Designing a nanobody against the toxin CcdB

The target is the toxin CcdB from Mesorhizobium.

Target sequence: MARYDVFAGRVEGSYLLDVQSDLLDDFKTRVVIPLLPITMTPPPMRKLHPILEINGRKLIMATHLIATVPAKELGESRLNITRHHDDIVAALDMLFQGF

Starting nanobody, numbered sequentially rather than by an antibody scheme: QVQLQESGGGLVQAGGSLRLSCAASERISRFAVMGWFRQGPGKEREFAAAILQVFLTTYYADSVKGRFTISRDNDKNTVYLQMNSLKPDDTAVYYCAATKKLPNLEHPSEDDFDYWGQGTQVTVSS

Folding the sequences together gives this model.
Amino acid sequence: MARYDVFAGRVEGSYLLDVQSDLLDDFKTRVVIPLLPITMTPPPMRKLHPILEINGRKLIMATHLIATVPAKELGESRLNITRHHDDIVAALDMLFQGF
Amino acid sequence: QVQLQESGGGLVQAGGSLRLSCAASERISRFAVMGWFRQGPGKEREFAAAILQVFLTTYYADSVKGRFTISRDNDKNTVYLQMNSLKPDDTAVYYCAATKKLPNLEHPSEDDFDYWGQGTQVTVSS
């Protein structure tokens, strides 16, 4: 598992984004954020809820729904979105720092 | 057109158990939240339990916490409410409810849910 790996979500059309540092790979848990269909969410908050394009689909990163899950429940990585690093980090900064 | 159908209600002695089922006409993975409300005689309809499908997180009203368990079977398109240690005060019509949009589950309200079943009667005798 690597940071910014994307796994299948439990809701149709959703995914889980792994935001945990690679330095913490020995833990049996991963910190994840849901990537949700736009139709499922309230209007996104600027910076906190970036809209990410993944394989031609636009998904909202529901950063406030950050959670820890058992690593064994994540399945296989579907892709890695390191190219979205700046948007992801800005969202995490907004969640934790407010700016 | 989404349809929800409850079943499993009936008459039960106090201290007994029942399991309610709610069958959905489409895949339950299309809903963000599914849950149960109930309306006792002469009372307003009140929240009982919900499951947030993103992480399968469960929420319960204080009056049922520890006695009721919500669960789902994705393959059967069904949500369940296991009701244990039933009390006469649990007598109500139980409604299945669902929404495709994320509600405020800290303070669940009828207005947060878009789809409703017809209800199933649960009667708990002394």

All structures and outcomes here are predictions from computation, with no experiment behind them.

1. Q: Binder V54, in CDR2, rests against target P34, while binder K100, in CDR3, only grazes target T39 and M40. What does V54K+K100V do? A: It is predicted to destabilize the complex greatly, so the starting design remains the current lead. No reliable binding arrangement emerges. A charge may be unwelcome beside the nonpolar ring of target P34, but either edit could be responsible.

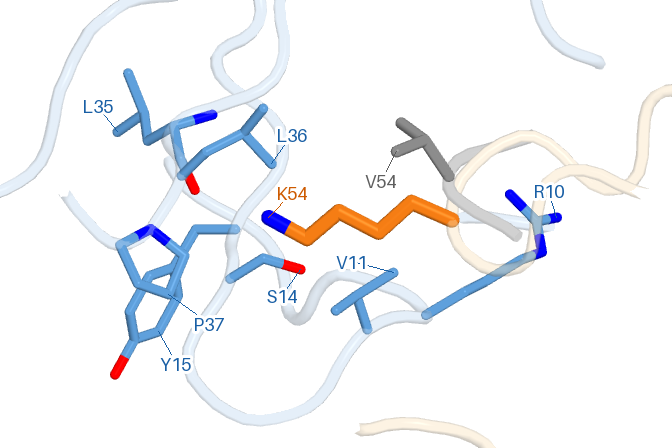
V54K overlaid on the lead's pose, with the old side chain in gray, the new one in orange and target residues, including R10, V11 and L36, in blue. Dashes in these pictures mark polar contacts in a single prediction; the discussion ignores those that don't recur across predictions.

2. Q: The methyl group of binder A32, in CDR1, touches M40 in a target helix. How does A32G fare? A: It underperforms badly in silico and is dropped. The nanobody can no longer be placed with confidence. Glycine removes the side chain and loosens the backbone, which may cost both nonpolar contact and loop shape.

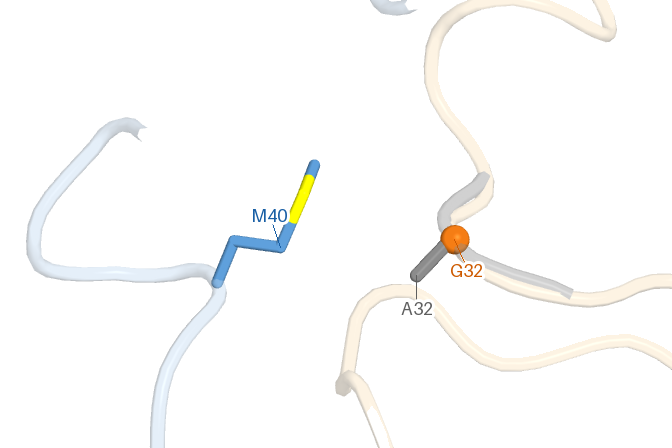
A32G overlaid on the lead's pose, beside target M40.

3. Q: Binder R30, in CDR1, lies against the target loop residue E12 and forms a salt bridge with it. What follows from R30L? A: The modelled interaction gets stronger, and this candidate becomes the current lead. Leucine keeps the contact with target E12 without the salt bridge, and binder S29 gains a hydrogen bond to that glutamate. The lost charge pair may be dispensable because binder R27 also pairs with it in this design.

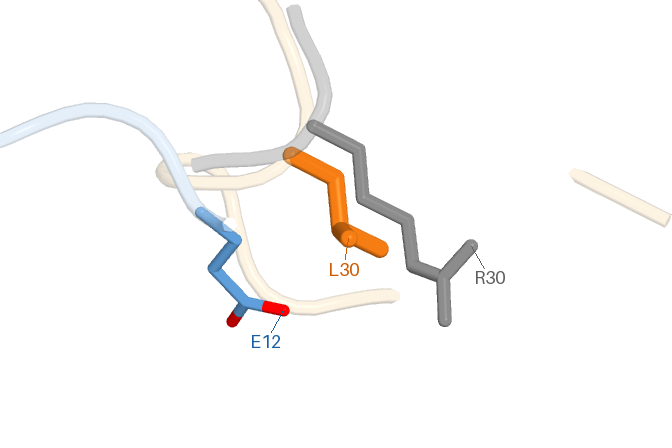
R30L beside target E12.

4. Q: Binder R27 forms a salt bridge with target E12, and binder F55, in CDR2, sits on the target strand residues L16, V32, P34, A67 and V69. What is the effect of R27A+F55G? A: It is predicted to diminish binding sharply and is not kept. No dependable pose is found. Stripping the ring from a broad hydrophobic patch is a likely cause, although its effect cannot be separated from that of R27A.

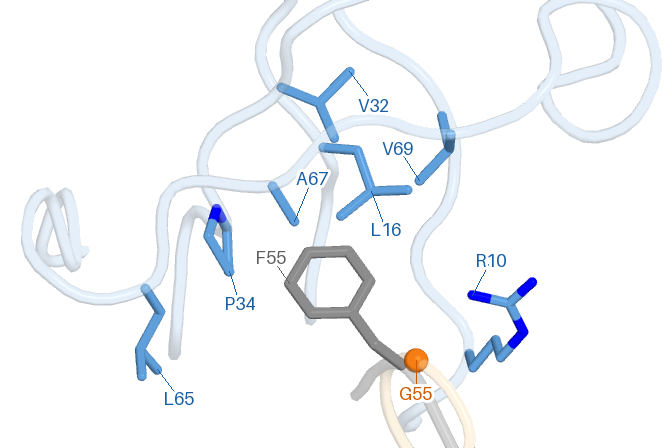
F55G overlaid on the lead's pose, with target L16, V32, P34, A67 and V69.

5. Q: Binder L102, in CDR3, shares a backbone-to-backbone hydrogen bond with target M40. How does L102Y compare with the current lead? A: It underperforms in silico, so leucine stays. Tyrosine retains the hydrogen bond and adds contacts with target L36, M40 and L65, but binder A32 loses touch with target M40. The larger ring may disturb the neighboring fit, so added contacts need not mean a better design.

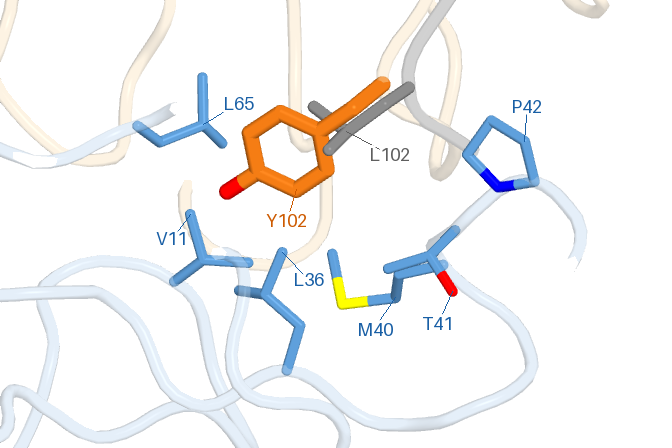
L102Y among target L36, M40, P42 and L65.

6. Q: Binder K101 leans on target M40, whose backbone bonds to that of binder L102. What happens with K101M+L102N? A: The modelled interaction gets much weaker, and both edits are discarded. There is no trustworthy structure from which to read contacts. Polar asparagine may suit the nonpolar surroundings of target L36 and L65 poorly, though losing the lysine could also matter.

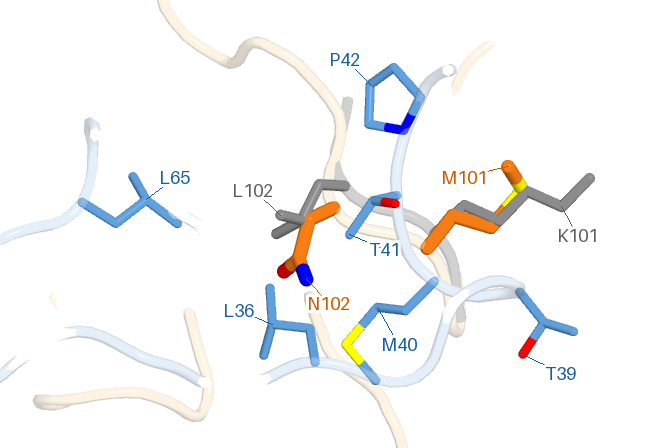
K101M+L102N overlaid on the lead's pose, near target L36, T39, M40 and L65.

7. Q: Binder S29, in CDR1, holds target E12 through a hydrogen bond between their backbones and through the bond gained with R30L. What does S29Q do? A: It is predicted to destabilize the complex severely, and serine is retained. The binding arrangement becomes uncertain. Glutamine can also form hydrogen bonds, but it is probably too long for a spot where the two backbones come so close.

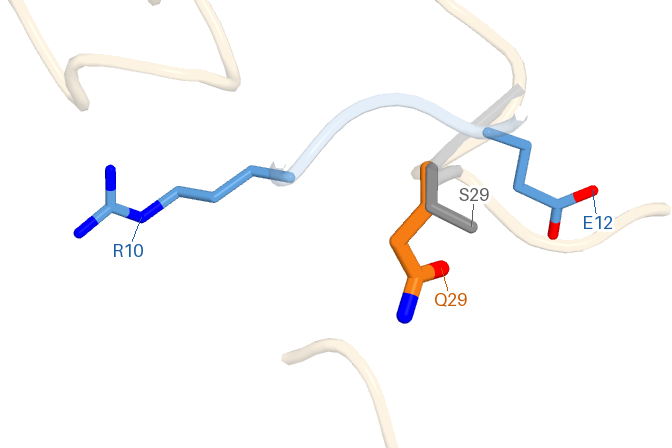
S29Q overlaid on the lead's pose, near target R10 and E12.

8. Q: Binder K100 brushes target M40, and binder L102 bonds to the backbone of the same residue. How does K100R+L102M fare? A: It underperforms by a wide margin in silico, leaving the current lead in place. No clear pose emerges, even though one edit preserves charge and the other hydrophobicity. Side-chain shape may matter in this part of CDR3, but neither edit can be singled out.

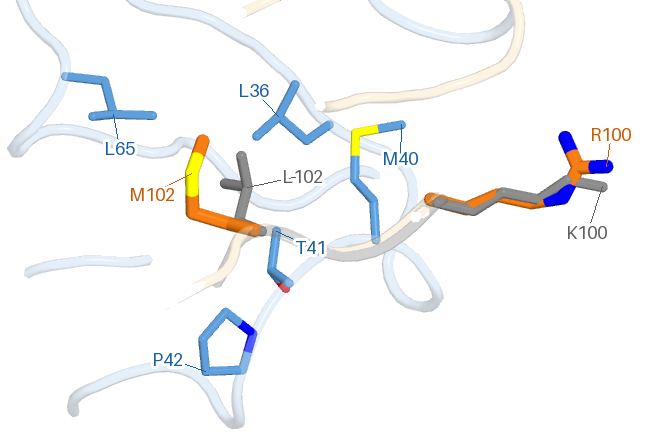
K100R+L102M overlaid on the lead's pose, near target L36, M40, P42 and L65.

9. Q: Binder L30 touches target E12, while binder V54 contacts target P34 and makes a backbone hydrogen bond to target R10. What comes of L30K+V54I? A: It is predicted to boost binding, and both edits enter the current lead. Lysine still lies against target E12, without a salt bridge. Isoleucine keeps valine's contacts and also reaches target L36. Its extra carbon plausibly fills nonpolar space, though a positive charge near the glutamate may contribute too.

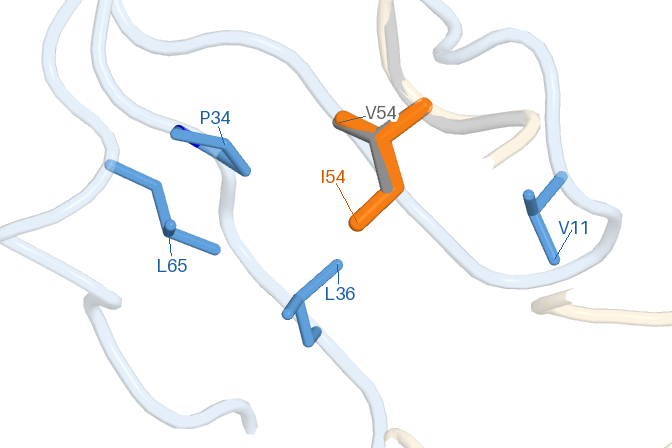
V54I with target V11, P34, L36 and L65.

10. Q: Binder S29 is hydrogen bonded to target E12, and binder L56, in CDR2, rests on target R10. What is the effect of S29A+L56K? A: The modelled interaction gets far weaker, and the candidate is set aside. Its placement is too uncertain to show contacts. Alanine lacks serine's hydroxyl, and lysine would bring a positive charge next to the target's arginine, so either or both could do the harm.

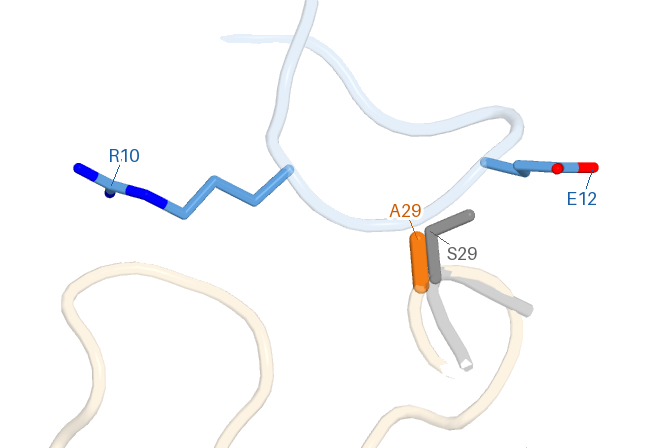
S29A overlaid on the lead's pose, near target R10 and E12.

11. Q: Binder R27, in CDR1, pairs its charge with target E12. What does R27K change? A: Predicted binding stays about the same, and the current lead keeps arginine. Lysine makes no lasting contact with the target, and binder S29 loses its additional hydrogen bond to target E12. This suggests that neither that bond nor the salt bridge is essential here.

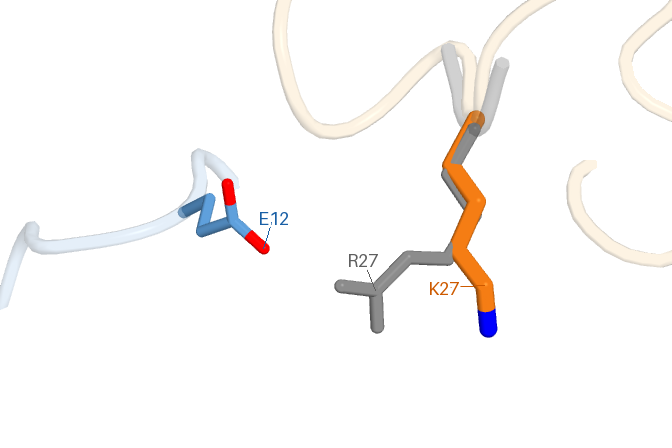
R27K with target E12.

12. Q: Binder F55 covers target L16, V32, P34, A67 and V69, while binder K101 now only skims target T39 and M40. How does F55M+K101T compare? A: It performs about level with the current lead in silico and is not adopted. Methionine touches just P34 and A67 of the target patch, and threonine settles against target M40. Binder L52 gains target L65, binder I54 trades target L36 for G9 and L16, and binder S29 loses its additional bond to target E12. Repacking by hydrophobic neighbors may make up for the missing ring.

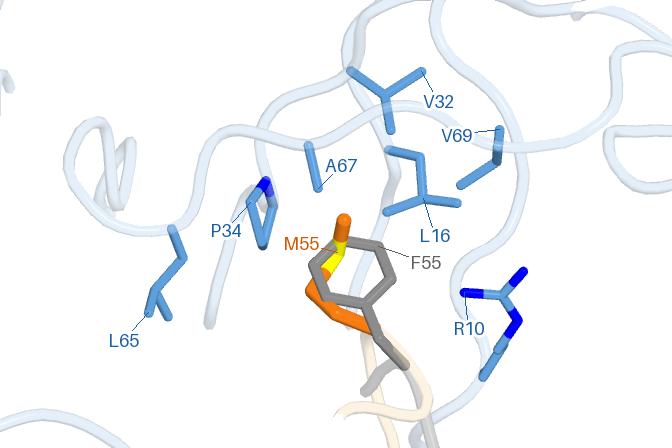
F55M with target L16, V32, P34, A67 and V69.

13. Q: Binder Q53, in CDR2, has only glancing contact with target R10 and V11, as binder K100 does with target M40. What follows from Q53S+K100V? A: It is predicted to diminish binding greatly, so neither edit is kept. The new residues make the same faint contacts, and the binder's framework residue R72 no longer sits near the like charge of target R10. These contacts do not explain the result. Every candidate so far that edits binder K100 fares badly, hinting at a role in supporting the loop, but each carries a second edit.

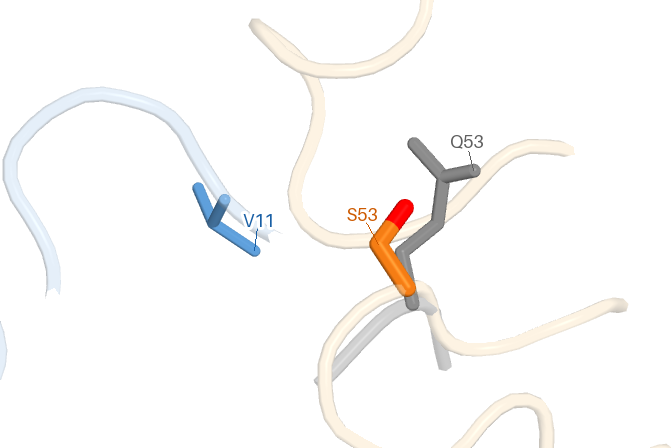
Q53S beside target V11.

14. Q: Binder A32 touches target M40, whereas binder E110, in CDR3, has no persistent target contact. What does A32I+E110P do? A: It outperforms the current lead in silico and takes its place. Isoleucine contacts target L36 instead of M40, and proline likewise finds no steady partner on the target. A larger nonpolar group may fit this surface better, consistent with the poor showing of A32G. Proline could also help by stiffening CDR3, so the credit cannot be assigned.

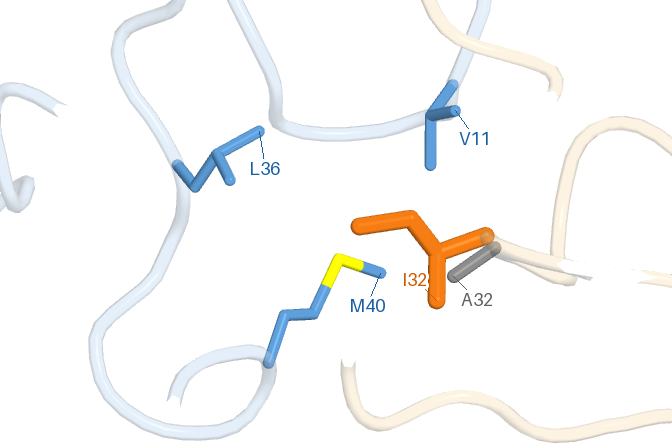
A32I with target V11, L36 and M40.

15. Q: Binder L102 still bonds through its backbone to target M40. How does L102V fare? A: The modelled interaction gets weaker, and leucine stays. The hydrogen bond survives, so it does not account for the difference. Since both larger tyrosine and shorter, beta-branched valine fall behind, leucine's size and shape probably suit this site.

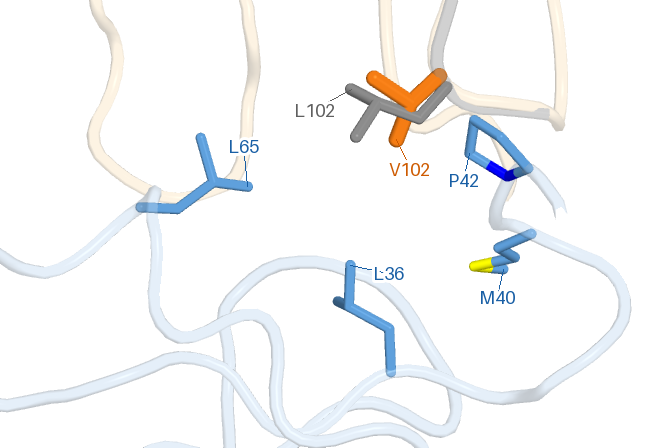
L102V among target L36, M40, P42 and L65.

16. Q: Binder I54 contacts target P34 and L36 and makes a backbone hydrogen bond to target R10, while binder L102 bonds to target M40. What is the effect of I54M+L102A? A: It is predicted to destabilize the complex greatly and is rejected. Both hydrogen bonds persist, but methionine touches target V11 and P34 and misses L36, and binder I32 shifts from target L36 to M40. Reduced packing on that target leucine may be the cost, as may the small side chain at binder position 102.

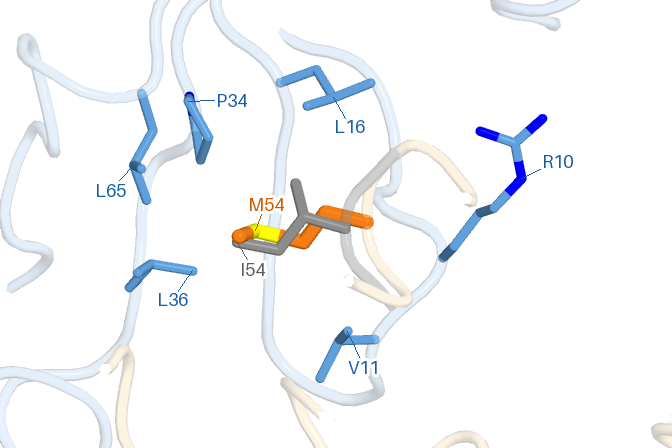
I54M with target R10, V11, P34 and L36.

The best design overall is candidate 14, which carries R30K+A32I+V54I+E110P relative to the starting nanobody. It far outperforms the start in silico, and its interface is predicted with confidence.

Final sequence: QVQLQESGGGLVQAGGSLRLSCAASERISKFIVMGWFRQGPGKEREFAAAILQIFLTTYYADSVKGRFTISRDNDKNTVYLQMNSLKPDDTAVYYCAATKKLPNLEHPSPDDFDYWGQGTQVTVSS

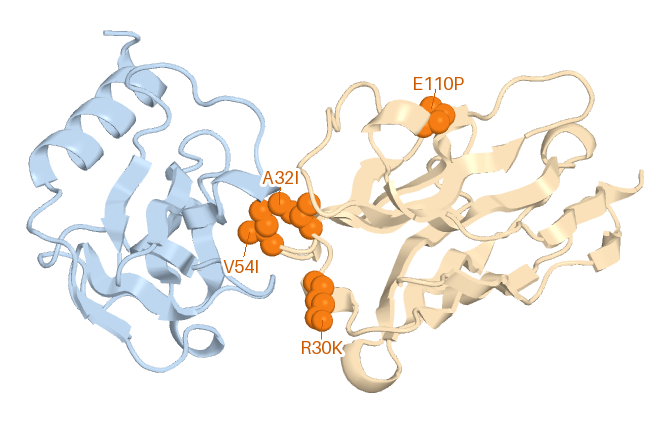
The whole final complex, with the target in pale blue, the binder in pale orange and the side chains that differ from the start as orange spheres.

The predictions favor a binder that covers the target's strands with nonpolar side chains. Binder F55 spans target L16, V32, P34, A67 and V69, and methionine is tolerated there when paired with K101T. Isoleucines at binder positions 32 and 54 both reach target L36, although each arrives with a companion edit that may share the credit.

Around this patch, the favored designs hold the target through backbone hydrogen bonds, from binder S29 to target E12, binder I54 to target R10 and binder L102 to target M40. Side chains still matter at these sites, with small serine preferred to glutamine at 29 and leucine to tyrosine or valine at 102. Salt bridges to target E12 appear optional, since binder position 30 accepts leucine or lysine and position 27 accepts lysine.

The predictions argue most directly against glycine at binder position 32, a longer side chain at 29 and resizing L102. Less certainly, because the evidence comes from paired edits, they also discourage removing the side chain at binder position 55, placing lysine at 54 or 56, and replacing K100.